# A nanobody against a saurian pyrin domain-containing protein

The target was a pyrin domain-containing protein from Sauria, and the sequence used may represent a single domain of it.

Target sequence: MEKTITDSLVSTLENLRENELKKFKLKLHEFPVKKGYDNIPRGTLEKADVVDLSLLLLNFYTRDYAVQVTAEVLRTINCRDEAERLLGHCRKGTNHTF

Starting nanobody (VHH): QVQLQESGGGLVQPGGSLRLSCAASGFTISNDLLYWVRQAPEKGLEWVSTILGKKDNTYYKDSVKGRFTVSRDNAKNTLYLQMNSLKPEDAAQYYCAKFDPDADDGSSGPYGFGYRGQGTQVTVSS

Computed backbone of the complex, before any changes:
């Protein structure tokens, strides 16, 4: 059964160790987002559990950009395998053959 | 079929209070990400507050934290934004919105155009 974008984000983030998730939230707040987007406030990130965090990412950055931001932050905290796995799943789920 | 109807805006003096209402139909507010954004004439959309999850986790823009409170009434399927200690910079059109994670990506912008009401105007007289 194919995962939704939300399911892929939740699965990826819930597999992070506690210290990795803490680093992820810190680096996400600092991430240099594209013009037209806002960084999620630090206090908001600190309160969010993994499900809330995944929905906040999608709400603040929209589908494709949220995935890209997530993957780039994961790379920054040395979670490269997680980033590449996420990108692989999400591109398959959103990339229909025409 | 999802609809959101904002009300409760008006004219208030600085330091005053207003309570905005957002009546929802076509879905149950208790399980979704709902949020308030606002737009002043010379600015783009600005995020104000979010409520999400079964625990009603609430999040606020720093400049409104401590002054604004988001809440809901499940019996009326209605979200509220209590705004206290209003300042001239709070004057804006306020929109209630429902986030849809399956909505189109960057063409809708960062605050989701899946479902949004017509807005309600808040004016703060100097």
């Amino acid at each position: 059964m194919e995962k939704t974008i939300t399911d892929s984000l939740v699965s990826t983030l819930e597999n992070l160790r506690e210290n990795e998730l803490k680093k992820f939230k810190l680096k996400l707040h600092e991430f240099p987002v594209k013009k037209g987007y806002d960084n999620i406030p630090r206090g908001t990130l600190e309160k969010a559990d993994v499900v809330d965090l995944s929905l906040l990412l999608l709400n603040f950055y929209t589908r494709d950009y949220a995935v890209q931001v997530t993957a780039e932050v994961l790379r920054t905290i040395n979670c490269r395998d997680e980033a590449e796995r996420l990108l692989g799943h999400c591109r398959k789920g959103t990339n229909h053959t025409f | 079929q999802v609809q959101l109807q904002e009300s409760g805006g008006g004219l208030v003096q600085p330091g005053g209070s207003l309570r905005l209402s957002c009546a929802a139909s076509g879905f149950t507010i208790s399980n979704d990400l709902l949020y308030w954004v606002r737009q002043a004439p010379e600015k783009g959309l600005e995020w104000v507050s979010t409520i999400l999850g079964k625990k009603d986790n609430t999040y606020y823009k720093d400049s409104v934290k401590g002054r604004f409170t988001v809440s809901r009434d499940n019996a009326k399927n209605t979200l509220y934004l209590q705004m206290n200690s209003l300042k001239p910079e709070d004057a804006a059109q306020y929109y209630c919105a429902k986030f849809d994670p399956d909505a189109d990506d960057g063409s809708s912008g960062p605050y989701g155009f899946g479902y949004r009401g017509q807005g309600t105007q808040v004016t703060v007289s100097s």

Residues are numbered sequentially along each chain, not by an antibody convention. The site centered on a helical stretch of the target, where acidic D52 and polar N59 lay among hydrophobic L55, L56, L58 and F60. It extended to helical T44 and K47 and to a loop bearing Y37, D38 and P41.

The starting nanobody met this surface with all three of its CDR loops and with framework residue W47. Each trial mutated the best design so far, the incumbent, and was judged against it. All structures and outcomes described here are computed predictions that have not been verified by experiment.

## Trial 1: L52I

The CDR2 mutation L52I improved predicted binding. Leucine had rested against target D52, and isoleucine kept that contact while also reaching L56. Elsewhere, binder Y111 gained contact with target F60. Branching nearer the backbone probably gave a better fit at the same size and hydrophobicity. The variant became the incumbent.

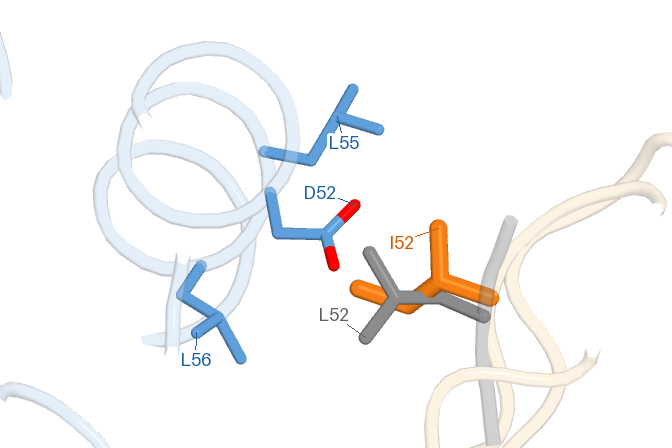
L52I is shown with the old side chain in gray, the new one in orange, and target D52, L55 and L56 in blue. Throughout, dashed lines are the polar contacts of just the one model drawn; the description keeps to bonds found in a majority of the models.

## Trial 2: I52Y

At the same position, I52Y was computed to be strongly unfavorable. Isoleucine had lain against target D52 and L56, whereas the tyrosine variant could not be placed reliably on the target. The aromatic ring may have been too bulky for the space beside the helix. I52 stayed.

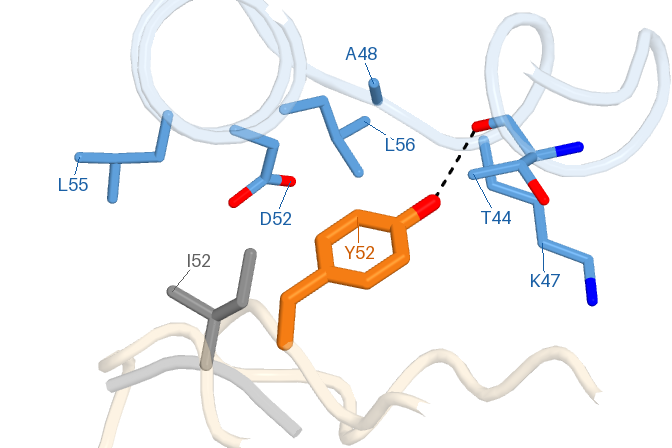
I52Y is shown with target T44, K47, A48, D52, L55 and L56.

## Trial 3: I52H+G109H

Combining I52H in CDR2 with G109H in CDR3 greatly reduced predicted binding. In the incumbent, I52 met target D52 and L56, while G109 only grazed T62. The double mutant had no dependable binding mode and was dropped. Either a polar ring at 52 or the loss of a flexible glycine could have been responsible, and this trial alone could not separate them.

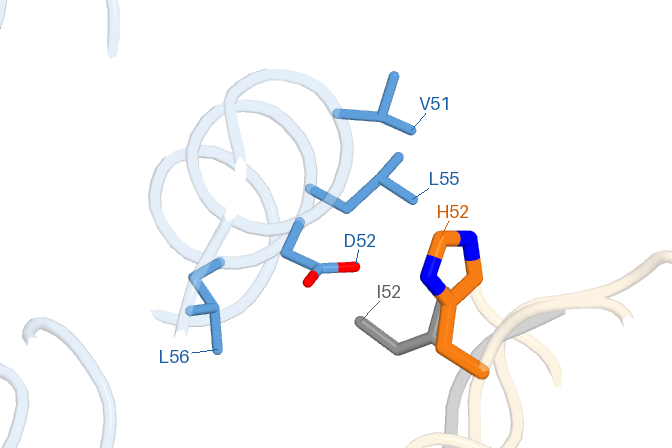
The I52H mutation appears beside target V51, D52, L55 and L56.

## Trial 4: I52N

I52N was predicted to be severely damaging. No convincing complex emerged to show what replaced the contacts with target D52 and L56. Asparagine is fairly close to isoleucine in size but polar, which suggested that this CDR2 position needed nonpolar surface as well as a compact shape. The incumbent was retained.

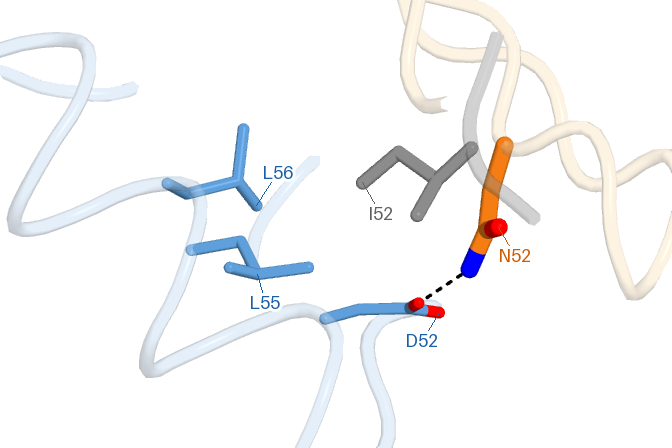
I52N is drawn with target D52, L55 and L56.

## Trial 5: L33K

Predicted binding was sharply reduced by L33K in CDR1. The incumbent's leucine touched target L55, but the lysine variant's position on the target was uncertain. Burying a charged amine beside a hydrophobic side chain is costly, and that may explain the loss. The mutation was discarded.

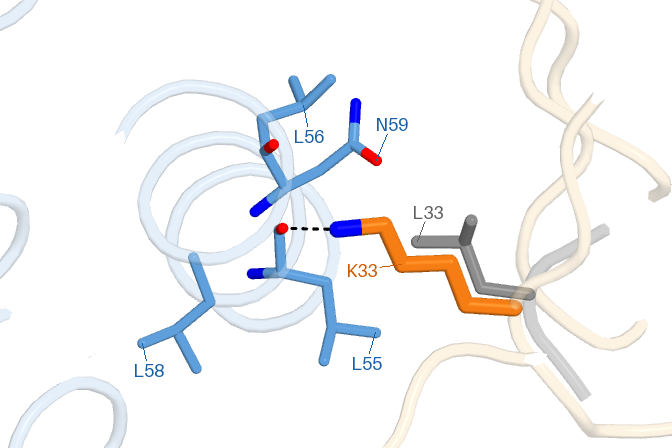
L33K is shown with target L55, L56, L58 and N59.

## Trial 6: F113R

F113R in CDR3 left predicted binding essentially unchanged. Neither phenylalanine nor arginine made a lasting contact with the target, which is probably why so large a chemical change mattered so little. The incumbent kept F113.

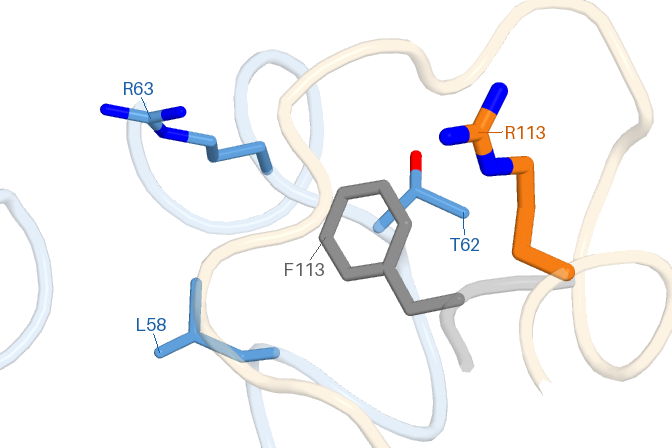
F113R appears with target L58, T62 and R63.

## Trial 7: I52H

On its own, I52H was computed to be highly unfavorable. The isoleucine's packing against target D52 and L56 again gave way to a poorly defined complex, and the variant was rejected. Histidine here was thus enough to cause a loss like that in trial 3, perhaps because its ring is both flat and polar. The effect of G109H remained unknown.

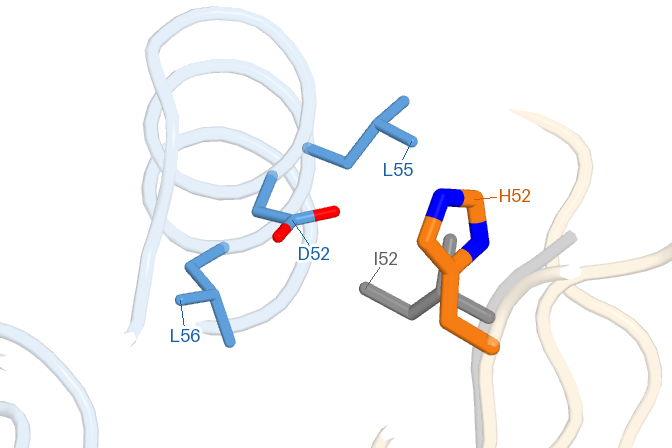
I52H is drawn beside target D52, L55 and L56.

## Trial 8: Y111H

The CDR3 mutation Y111H was predicted to be very damaging. Tyrosine had hydrogen-bonded to target D38 and leaned on N59 and F60, while histidine yielded no trustworthy arrangement. The smaller, more polar ring may have covered N59 and F60 poorly, although this trial could not distinguish lost packing from a lost hydrogen bond. Y111 was kept.

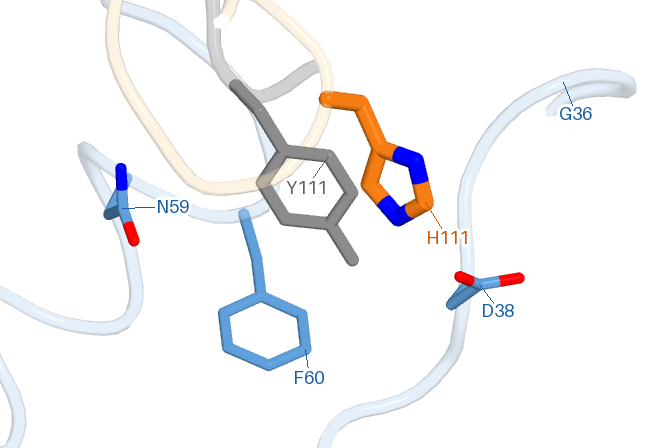
The Y111H variant is laid onto the earlier design's pose, with target G36, D38, N59 and F60.

## Trial 9: I52R

With I52R, predicted binding was greatly reduced. Arginine might in principle have paired with target D52, but no reliable complex was found once the isoleucine contacting D52 and L56 was gone. Like the earlier substitutions, this pointed to a preference for a compact aliphatic residue, even next to an acid. The incumbent stood.

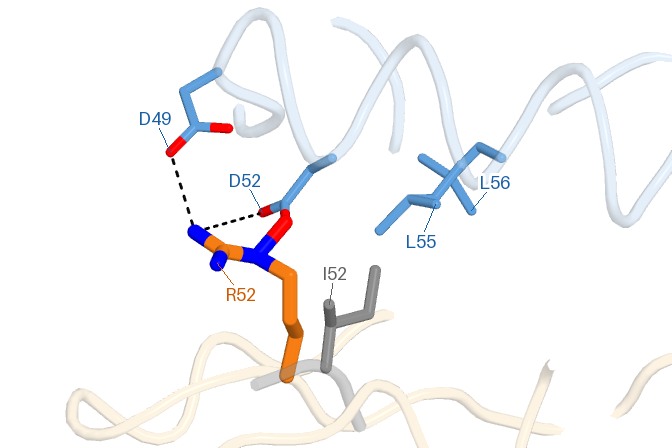
I52R is shown with target D49, D52, L55 and L56.

## Trial 10: L33Y

In CDR1, L33Y was predicted to be advantageous. Where leucine had touched only target L55, tyrosine spread across L55, L56 and N59 and formed a hydrogen bond with N59. A broad ring with a polar tip seemed well suited to this mixed surface. Binder T58 also gained a hydrogen bond to target K47, while binder I52 lost its contact with L56. Y33 joined I52 in the new incumbent.

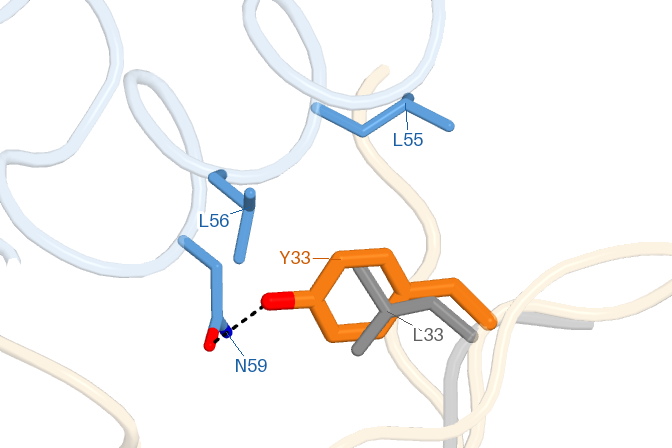
L33Y appears beside target L55, L56 and N59.

## Trial 11: F99Y+P110S

The CDR3 pair F99Y+P110S was computed to be strongly unfavorable. F99 had sat against target L58 and N59, and P110 against Y37, but the variant could not be positioned with confidence. An added hydroxyl may have been hard to bury, or the loss of proline may have loosened the loop. Neither mutation was tested alone, and neither was carried forward.

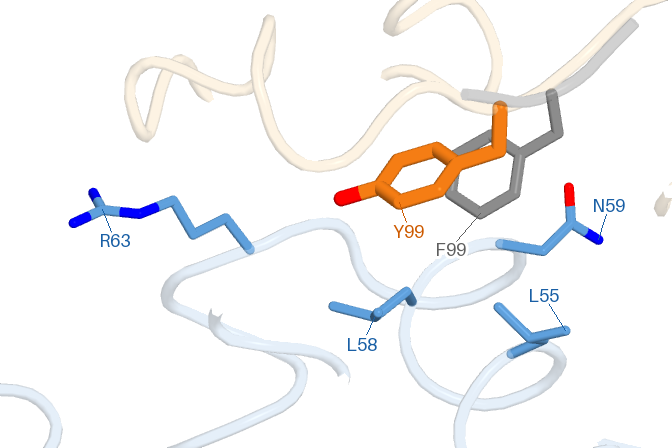
The F99Y mutation is drawn with target L55, L58, N59 and R63.

## Trial 12: D56G+F113N

Predicted binding was improved by D56G in CDR2 together with F113N in CDR3. Neither position contacted the target steadily before or after, so the contacts did not explain the gain. Removing a negative charge from the loop facing target D52 might have helped, but neither mutation could be credited individually. Both entered the incumbent.

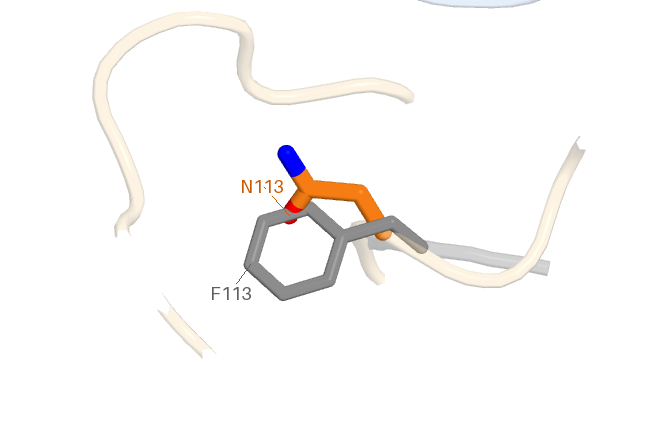
The F113N mutation is shown, with no target residue close enough to be drawn.

## Trial 13: Y33L

The reversion Y33L reduced predicted binding. Leucine still reached target L55 and N59, but lacked the tyrosine's contact with L56 and its hydrogen bond to N59. Binder I52 regained L56, while binder P101 lost its packing against target L55, and Y111 its packing against N59. This supported the value of tyrosine in a second background, and Y33 remained.

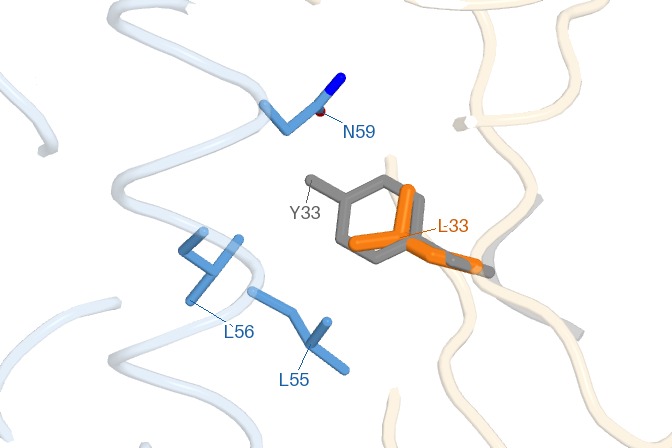
Y33L is drawn with target L55, L56 and N59.

## Trial 14: S107G+Y111F

Together, S107G and Y111F in CDR3 were predicted to be tolerated, with no clear gain or loss. Glycine gave up the serine's marginal contact with target T62. Phenylalanine still lay against target N59 and F60, but the hydrogen bond to D38 and a backbone-to-backbone bond with N59 disappeared. Set beside Y111H, this suggested that a large hydrophobic ring mattered more than those bonds, though S107G could have offset a loss. The incumbent was not replaced.

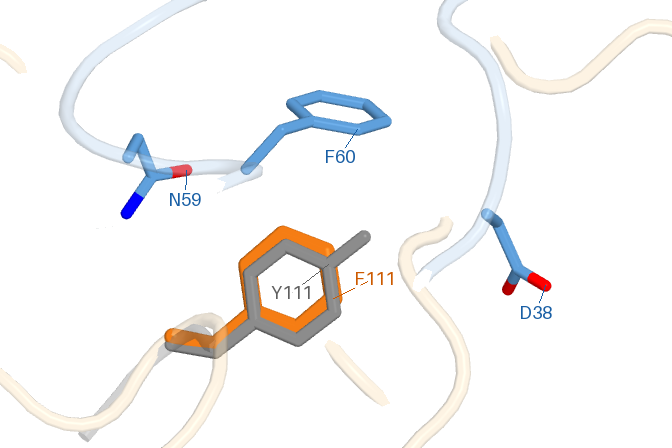
The Y111F mutation appears with target D38, N59 and F60.

## Trial 15: Y59Q

Y59Q in CDR2 was predicted to be severely damaging. Tyrosine had stretched along target T44, K47, A48 and D52 and hydrogen-bonded to D52, whereas the glutamine variant had no well-defined placement. A flexible amide can form hydrogen bonds, but it probably could not replace the ring's surface and reach. Y59 was retained.

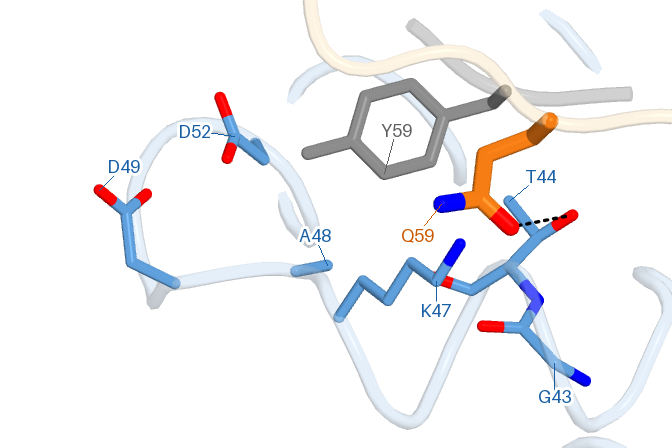
Y59Q is shown with target G43, T44, K47, A48, D49 and D52.

## Trial 16: S107E

After S107E in CDR3, predicted binding was about the same. Serine had only brushed target T62, and glutamate found no persistent partner, consistent with a position at the solvent-exposed rim of the interface. The mutation was not adopted.

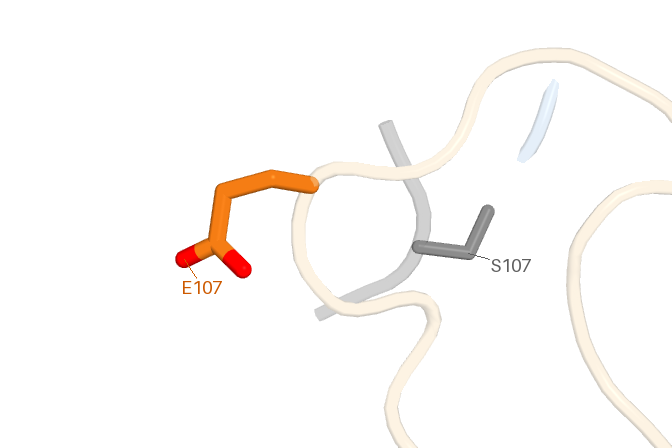
S107E is shown with the old binder laid onto the new pose and no target residue near enough to be drawn.

## Trial 17: Y59N

Y59N was computed to be highly unfavorable. Asparagine touched and hydrogen-bonded to target T44, but lost the tyrosine's contacts with K47, A48 and D52, including the hydrogen bond to D52. A new contact between binder F99 and target L55 did not compensate. As with glutamine, a small amide appeared unable to span this patch, and the incumbent was kept.

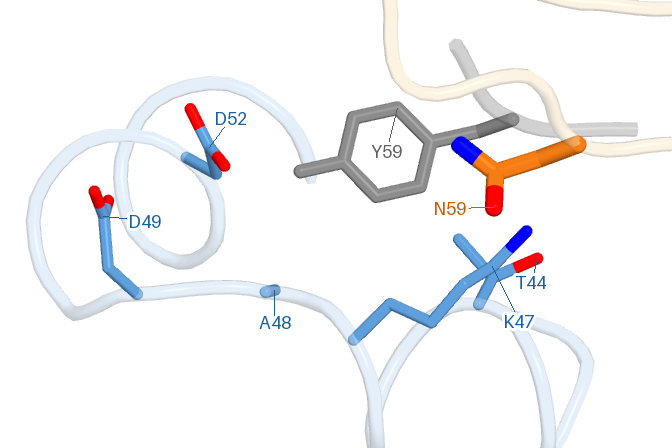
Y59N is drawn with target T44, K47, A48, D49 and D52.

## The final design: L33Y+L52I+D56G+F113N

The best design overall came from trial 12. Its predicted binding was greatly improved over that of the starting nanobody, and its interface was modelled with confidence.

Final sequence: QVQLQESGGGLVQPGGSLRLSCAASGFTISNDYLYWVRQAPEKGLEWVSTIIGKKGNTYYKDSVKGRFTVSRDNAKNTLYLQMNSLKPEDAAQYYCAKFDPDADDGSSGPYGNGYRGQGTQVTVSS

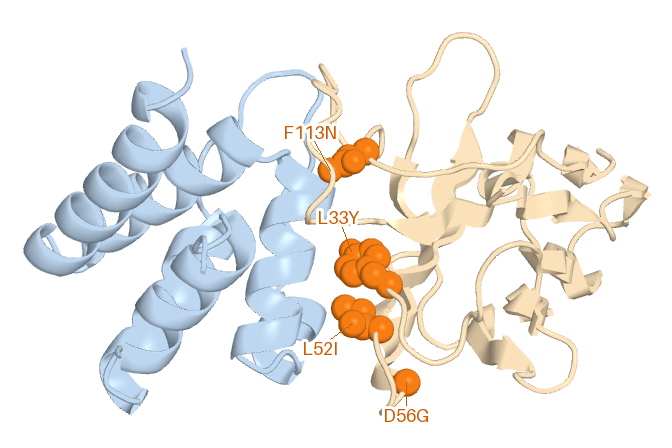
The whole final complex is shown with the target in pale blue, the binder in pale orange, and side chains that differ from the start as orange spheres.

## What this target wants from a binder

Along the target's central helix, the predictions favored tyrosine at binder position 33, covering L55 and L56 and hydrogen-bonding to N59. At binder position 52 they favored a compact aliphatic residue against target D52, with isoleucine ahead of leucine. Hydrogen bonds to that acid came from binder N57 and Y59, and the Y59 ring also spanned target T44, K47 and A48.

Binder position 111 appeared to need a large hydrophobic ring against target N59 and F60, with its hydroxyl probably dispensable. Binder W47, F99 and P110 supplied further packing, and the last two are best kept, since changing them together was predicted to be very damaging. Positions 107 and 113 offered more freedom, and G56 with N113 was favored as a pair without steady target contact.

The predictions argued against aromatic, polar or charged residues at binder position 52, lysine at 33, amides at 59 and histidine at 111. Although the site carried acidic residues, they favored close nonpolar and aromatic packing, supported by hydrogen bonds, over added positive charge.